# Shaping a nanobody around a tryptophan

A tryptophan on a helix near the N-terminus is the landmark of this site on a MIP18 family-like domain-containing protein from Skermanella. The site also takes in an aspartate-bearing strand and a stretch of loop and helix near the C-terminus.

Target sequence: MTPNTPEAAAWDALTQVIDPETELSIVNMGLVYDIDGTPDGLLVRLTLTHPSCPMGELIVQQAEKALAAISTPACSARIELTFDPPWTPDLITPEGRRQLDRAGD

Starting nanobody sequence: EVQLVESGGGLVQPGGSLRLSCAASGFAFSGSNMSWVRQAPGKGLEWVATISYNGSNKDYVDSVKGRFTISRDNAKKSLYLQMNSLRAEDTAVYYCARVRLPNREIDYRGQGTLVTVSS

A model of the two together, with the target as the first chain:
């Protein structure tokens, strides 16, 4: 299904970015806090499981790459990395939690 | 102008069912996470359920799990709440809301639709 809005396109693009340690999409990990339309384009609020996360640079780089693929001169997307509020495991989506539970089998 | 218009509330006996609807306009509905929240008489707002922008993730407060189902139709810009096995404690004004994650902070909500569950 083709996204109907730039925000939906950005969510879809970020769903393809995988946290390599969990093999979950960063969306299912709860790392994408929000996608806002602004006059300058889209602002993506992204977090990591911890500020010192060793895979953090890779995840941000992959998210930037995914967003670049859907950006236009009229509507670009940019990432604001934030730790406010700090991520907690409670932010893992129900689908993400099911995948983690199955991996423990 | 952002508009969220709830409907489908009414009076129902315990054990009954209702389906709430919300018509959305004036914002990027298909890119927005949406929630139902409710307010019982004299109480604060209680989060009920959230659905992700494409419907792939749904989450519920424990007290409604197994009885309520949130759904959406992005082509119709509509949000739904199917409420089954209703209890007196479900009596509340139900609001459709656009929310920001992770805390489900409400950006916008409608005027609500009243659900009364009474013998």
């Amino acid at each position: 299904m083709t996204p109907n809005t730039p925000e939906a396109a950005a969510w879809d693009a970020l769903t393809q970015v995988i946290d390599p340690e969990t093999e979950l999409s960063i969306v299912n990990m709860g790392l994408v806090y929000d996608i806002d339309g602004t006059p300058d384009g889209l602002l993506v609020r992204l977090t990591l499981t911890h500020p010192s996360c060793p895979m953090g640079e890779l995840i941000v780089q992959q998210a930037e790459k995914a967003l670049a693929a859907i950006s236009t001169p009229a509507c670009s997307a940019r990432i604001e990395l934030t730790f406010d509020p700090p991520w907690t495991p409670d932010l893992i989506t129900p689908e993400g939690r099911r995948q983690l539970d199955r991996a423990g089998d | 102008e952002v508009q969220l218009v709830e409907s489908g509330g009414g009076l129902v006996q315990p054990g009954g069912s209702l389906r709430l609807s919300c018509a959305a306009s004036g914002f990027a509905f298909s890119g927005s996470n949406m929630s139902w929240v409710r307010q019982a008489p004299g109480k604060g707002l209680e989060w009920v359920a959230t659905i992700s922008y494409n419907g792939s993730n749904k989450d519920y407060v424990d007290s409604v799990k197994g009885r309520f189902t949130i759904s959406r139709d992005n082509a119709k810009k509509s949000l739904y709440l199917q409420m089954n096995s209703l209890r007196a404690e479900d009596t509340a004004v139900y609001y459709c809301a656009r929310v920001r994650l992770p805390n489900r902070e409400i950006d916008y909500r409608g005027q609500g639709t009243l659900v009364t569950v009474s013998s």

All structures and binding effects here are computed, so experiments might tell a different story. Numbering runs sequentially along each chain, without an antibody scheme.

At the start, the binder's CDR1 loop meets target Thr5, Glu7 and that tryptophan, Trp11. CDR2 spans from target Trp11 and Asp12 to Thr93, Pro94 and Glu95, while CDR3 covers target Tyr33, Asp34 and Asp36. Each trial makes one swap in the template, meaning the best design so far.

## Trial 1: K58W

Q: What does tryptophan do in place of Lys58 in CDR2?

A: Predicted binding is about the same. Either side chain only grazes target Pro94, so the larger ring seems to have little to work with. The template keeps lysine.

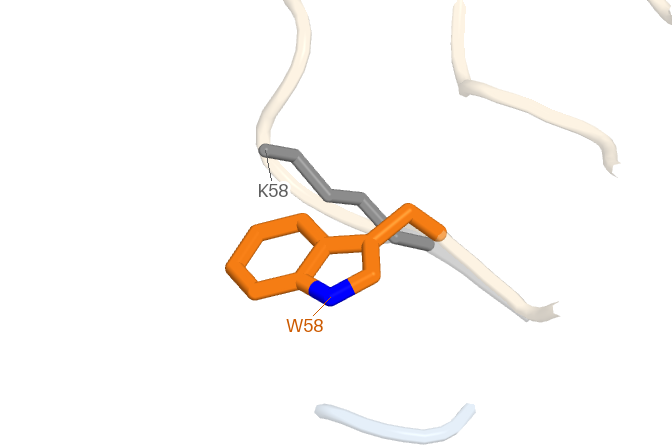
K58W, with no target residue near enough to draw; close-ups show old side chains in gray, new ones in orange and target residues in blue. In every panel, a dashed line is a polar contact in that particular model; only those that persist from model to model count as bonds in the text.

## Trial 2: S30D

Q: What happens when Ser30 in CDR1 becomes aspartate?

A: Predicted binding is much stronger, and S30D enters the template. Serine hydrogen-bonds to target Thr5. Aspartate keeps that bond, also bonds to the Thr5 backbone, and rests against Thr5 and Ala8. Its carboxylate plausibly suits the start of the target helix, where backbone NH groups tend to be available.

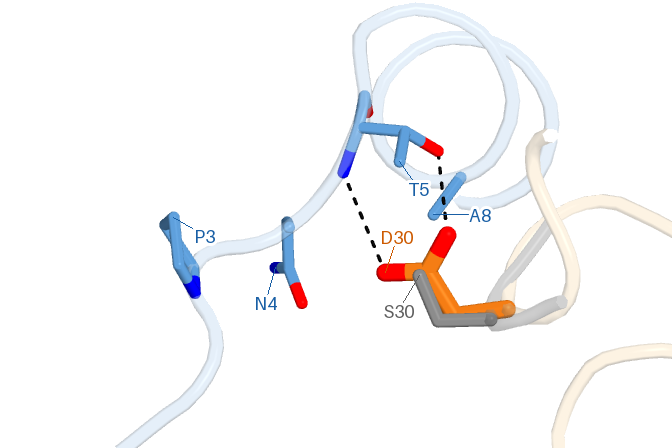
S30D beside target Pro3, Asn4, Thr5 and Ala8.

## Trial 3: S56Y

Q: How does tyrosine compare with Ser56 in CDR2?

A: Predicted affinity hardly moves, so serine stays. Serine brushes target Glu95 and Arg98, and tyrosine merely skims the latter.

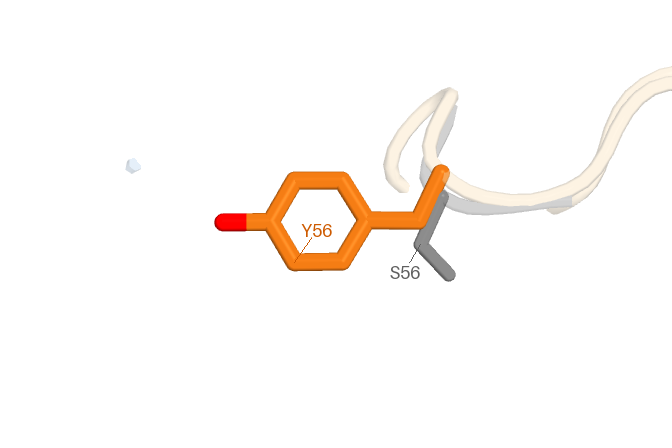
S56Y, with no target residue close enough to show.

## Trial 4: R100K

Q: What follows from trading Arg100 in CDR3 for lysine?

A: The predicted effect is neutral, and arginine stays. In this comparison, both side chains lie against target Asp34. The binder's own Arg98 loses a salt bridge to target Asp36, at no evident cost.

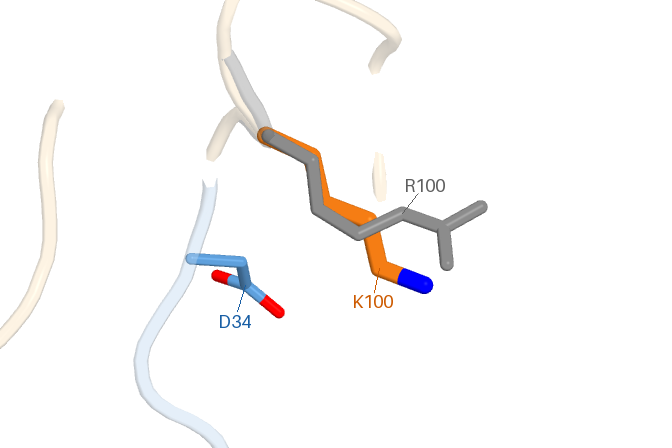
R100K next to target Asp34.

## Trial 5: N57V

Q: How does valine fare in place of Asn57 in CDR2?

A: The swap is computed to be highly unfavorable and is dropped. Asparagine hydrogen-bonds to target Asn28, Thr93 and the Glu95 backbone. Valine still touches Thr93 and Pro94, but its side chain cannot form hydrogen bonds, a likely reason for the decline. The salt bridge from binder Arg98 to target Asp36 also goes.

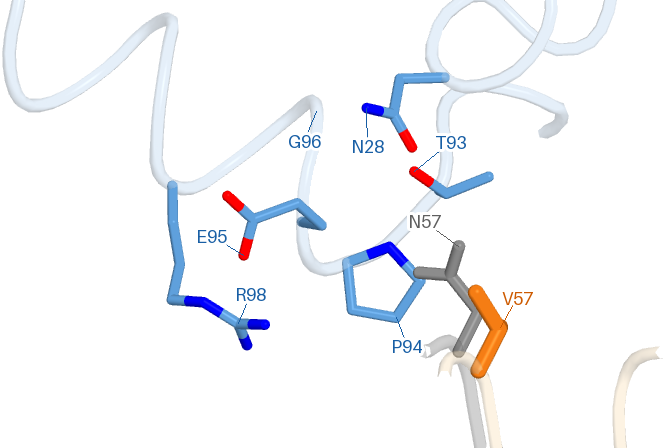
N57V among target Asn28, Thr93, Pro94 and Glu95.

## Trial 6: D30H

Q: What if the binder's Asp30 becomes histidine?

A: Predicted affinity is far lower, so aspartate remains. The variant has no reliable modelled placement, which leaves the fate of aspartate's bonds to target Thr5 unknown.

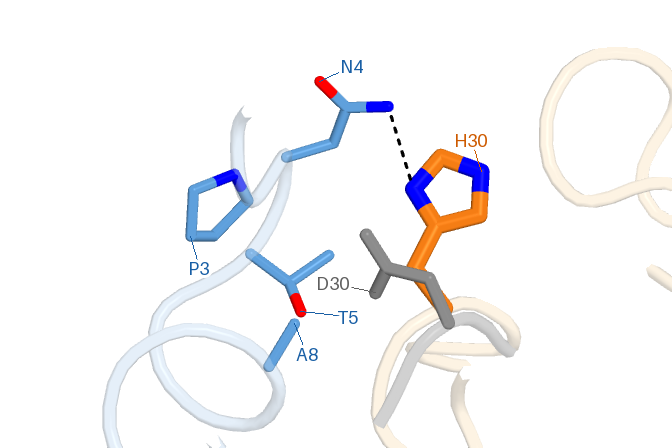
D30H with target Pro3, Asn4, Thr5 and Ala8.

## Trial 7: S56R

Q: What does arginine do in place of the binder's Ser56?

A: The predicted effect is positive, and S56R joins the template. Where serine only brushes target Glu95, arginine forms a salt bridge with it, although binder Asn57 loses its hydrogen bond to target Thr93. Since tyrosine makes no difference here, charge and reach probably matter more than bulk.

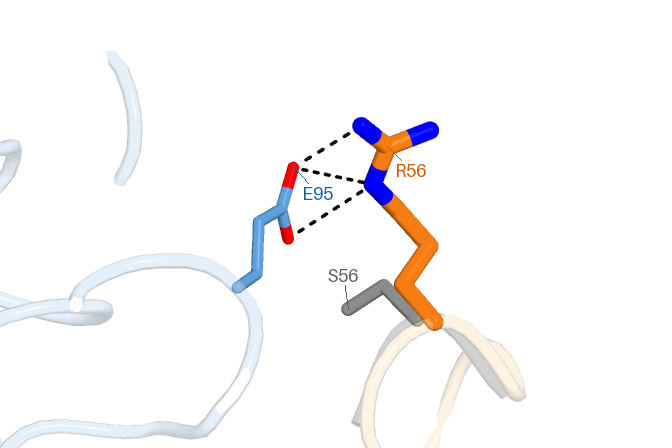
S56R beside target Glu95.

## Trial 8: D30G

Q: How does glycine compare with the binder's Asp30?

A: Predicted binding is far weaker, and the template is unchanged. Aspartate now hydrogen-bonds to the target's Asn4 backbone as well as to Thr5. Glycine, lacking a side chain, scarcely reaches Thr5 and Ala8. Binder Tyr53 gains contact with target Ala8, apparently too little to compensate.

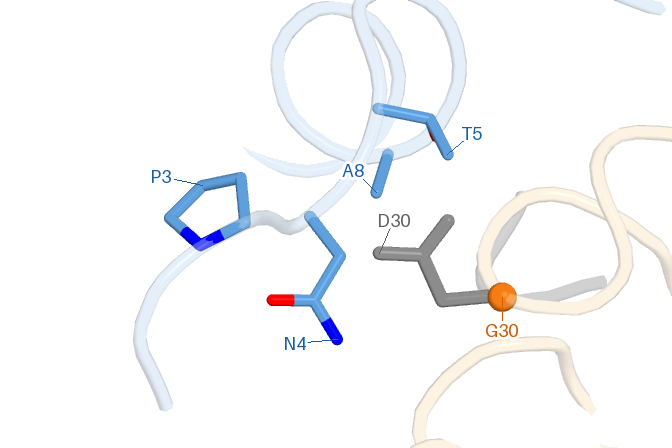
D30G near target Pro3, Asn4, Thr5 and Ala8.

## Trial 9: G31I

Q: What happens when Gly31 in CDR1 becomes isoleucine?

A: The predicted effect is strongly negative, so glycine stays. Its backbone hydrogen-bonds to target Trp11. A branched side chain may not fit so close to the helix, but that is a guess, because the variant cannot be positioned with confidence.

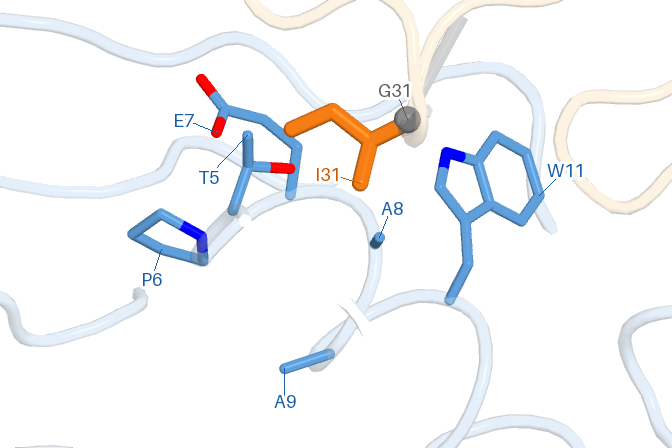
G31I laid onto the earlier design's pose, with target Thr5, Glu7, Ala8 and Trp11.

## Trial 10: R100K

Q: How does lysine at binder position 100 fare in the template carrying S56R?

A: Predicted binding is essentially unchanged, and arginine is kept. Here arginine forms salt bridges with target Asp34 and Asp36 but sits near the like-charged target Arg45. Lysine simply rests against Asp34, so lost attraction and relieved repulsion may cancel.

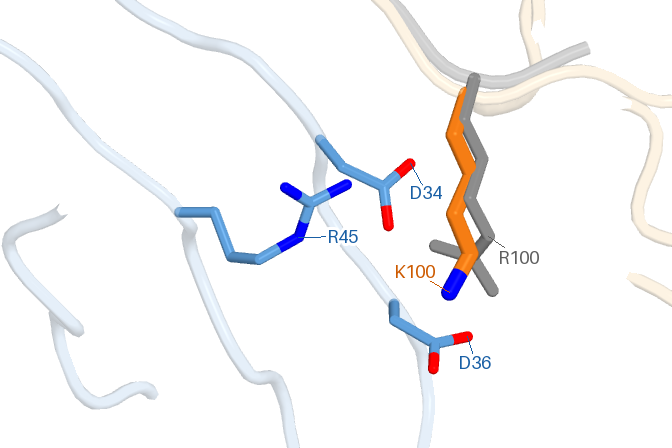
R100K with target Asp34, Asp36 and Arg45.

## Trial 11: P102L

Q: What does leucine do in place of Pro102 in CDR3?

A: Predicted affinity is lower, so proline stays. Its ring nestles against target Tyr33, Pro85 and Leu91. Leucine keeps Tyr33, touches target Arg45 and makes a backbone hydrogen bond to target Asp34, which seems a poor exchange for Pro85 and Leu91.

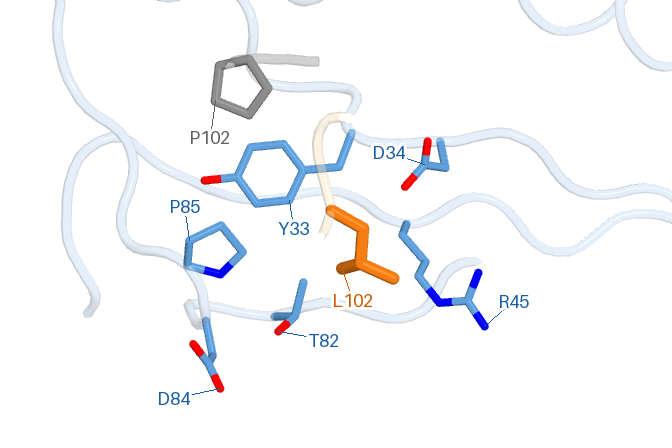
P102L, the old binder laid onto the new pose, with target Tyr33, Asp34, Arg45 and Pro85.

## Trial 12: D107A

Q: What if Asp107 in CDR3 becomes alanine?

A: This swap is computed to be favorable and is carried forward. Neither residue has a lasting contact with the target. However, binder Arg98 gains a salt bridge to target Asp34 and a hydrogen bond to the backbone of target Ile35. Removing a negative charge from the binder may free that arginine to face the acidic strand.

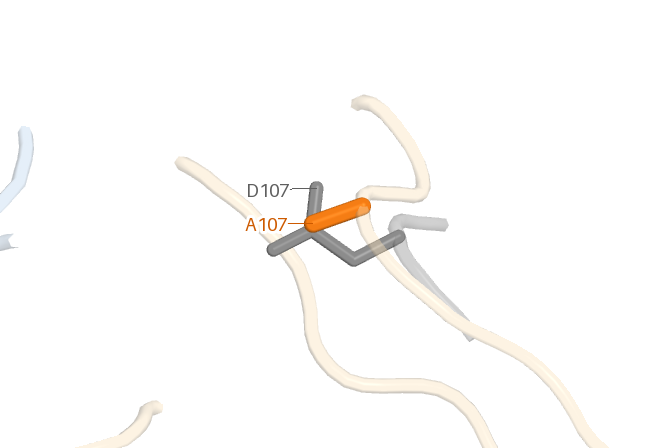
D107A, with no target residue within drawing range.

## Trial 13: N33F

Q: How does phenylalanine compare with Asn33 in CDR1?

A: Predicted binding is weaker, and asparagine remains. It only grazes target Trp11, whereas phenylalanine sits against it. Pairing aromatic rings usually looks attractive, so the contacts do not explain this result.

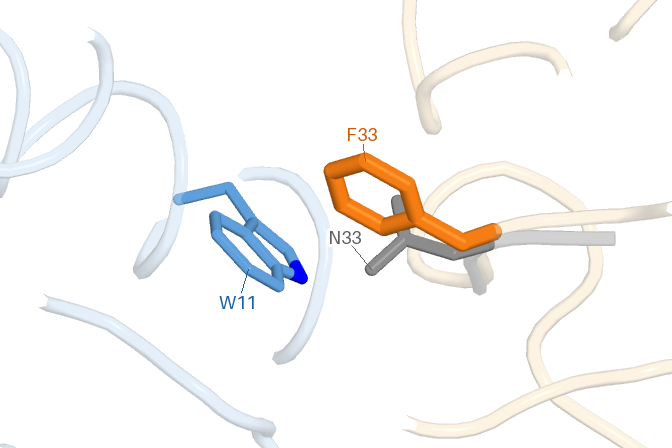
N33F beside target Trp11.

## Trial 14: D30I

Q: What comes of replacing the binder's Asp30 with isoleucine?

A: Predicted affinity is much lower, and the swap is set aside. Aspartate's side-chain bonds around target Asn4 and Thr5 give way to a hydrogen bond from isoleucine's backbone to Thr5. Binder Leu101 also loses its packing against target Tyr33.

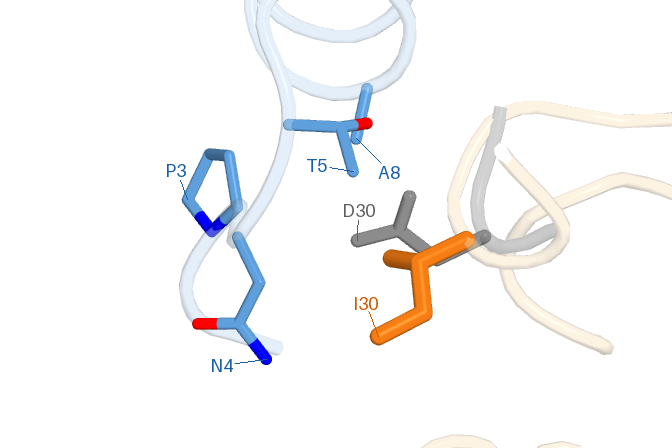
D30I alongside target Pro3, Asn4, Thr5 and Ala8.

## Trial 15: D30L

Q: How does leucine fare in place of the binder's Asp30?

A: It is computed to be very unfavorable, so aspartate stays. Leucine leans on target Thr2 and Thr5 without aspartate's hydrogen bonds, and binder Tyr53 stops packing against target Asp12. Nonpolar contact appears to be no substitute for the carboxylate.

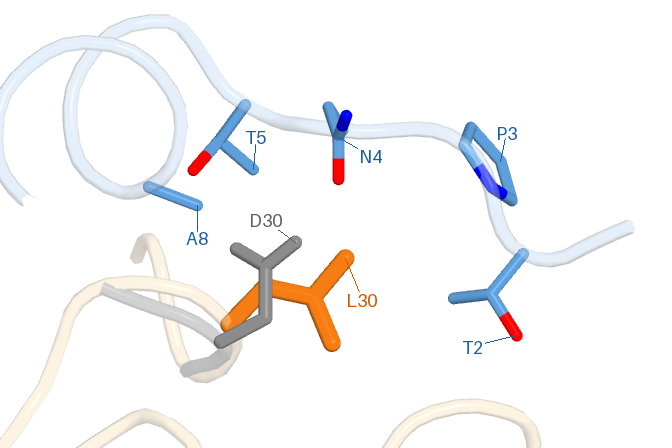
D30L with target Thr2, Pro3, Asn4, Thr5 and Ala8.

## Trial 16: N57Y

Q: What happens when the binder's Asn57 becomes tyrosine?

A: The predicted effect is sharply negative, and asparagine is retained. Tyrosine keeps target Pro94 but loses Thr93 and the bond to the Glu95 backbone. Binder Tyr53, Arg100 and Leu101 also lose contacts with target Asp12, Asp36 and Tyr33, respectively, suggesting that the ring unsettles the wider interface.

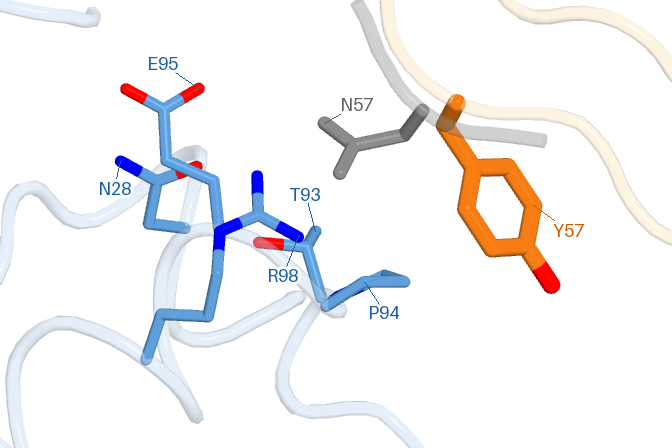
N57Y among target Asn28, Thr93, Pro94, Glu95 and Arg98.

## Trial 17: P102V

Q: How does valine compare with the binder's Pro102?

A: Predicted binding is weaker, so the template keeps proline. Valine touches target Arg45 instead of Tyr33, Pro85 and Leu91. Elsewhere, binder Asp30 leaves target Ala8, binder Arg100 loses its salt bridge to target Asp34, and binder Leu101 loses its backbone bond to target Tyr33. Taken with leucine, this suggests that proline's rigid ring holds the loop in a shape that fits.

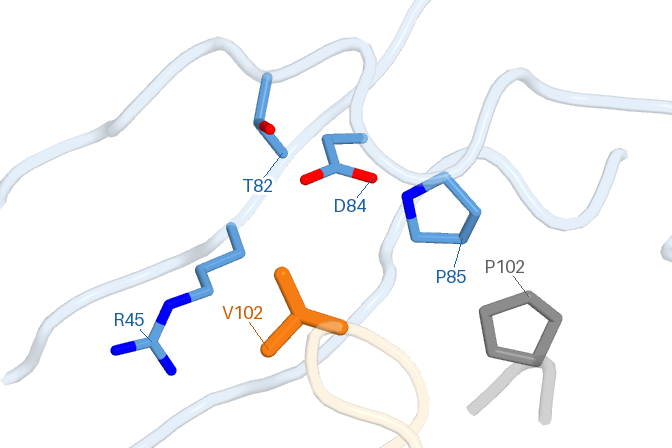
P102V, the old binder laid onto the new pose, with target Arg45, Thr82, Asp84 and Pro85.

## S30D+S56R+D107A

The best design overall carries S30D+S56R+D107A. Its predicted binding is much stronger than the starting nanobody's, and its interface is modelled with confidence.

Final sequence: EVQLVESGGGLVQPGGSLRLSCAASGFAFDGSNMSWVRQAPGKGLEWVATISYNGRNKDYVDSVKGRFTISRDNAKKSLYLQMNSLRAEDTAVYYCARVRLPNREIAYRGQGTLVTVSS

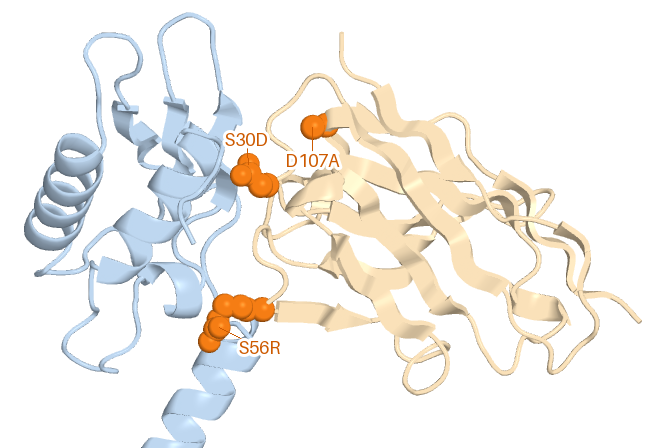
The final complex, with the target pale blue, the binder pale orange and the S30D+S56R+D107A side chains as orange spheres.

## What this target wants from a binder

In CDR1, the predictions favor aspartate at position 30, hydrogen-bonding to target Asn4 and Thr5, and glycine at 31, whose backbone meets target Trp11. In CDR2, they favor arginine at 56 to pair with target Glu95, and a compact, polar asparagine at 57 to bond to that residue's backbone.

In CDR3, they favor proline at 102 and alanine over aspartate at 107, with binder Arg98 engaging the acidic strand. Arginine and lysine serve about equally at 100. Binder Ala28, Tyr53 and Leu101 also line the interface, though no swap tests them.

The predictions argue against histidine, glycine or aliphatic side chains at binder position 30, isoleucine at 31, phenylalanine at 33, valine or tyrosine at 57, and leucine or valine at 102. Across the positions tried, they reward well-placed hydrogen bonds and complementary charge over added hydrophobic bulk.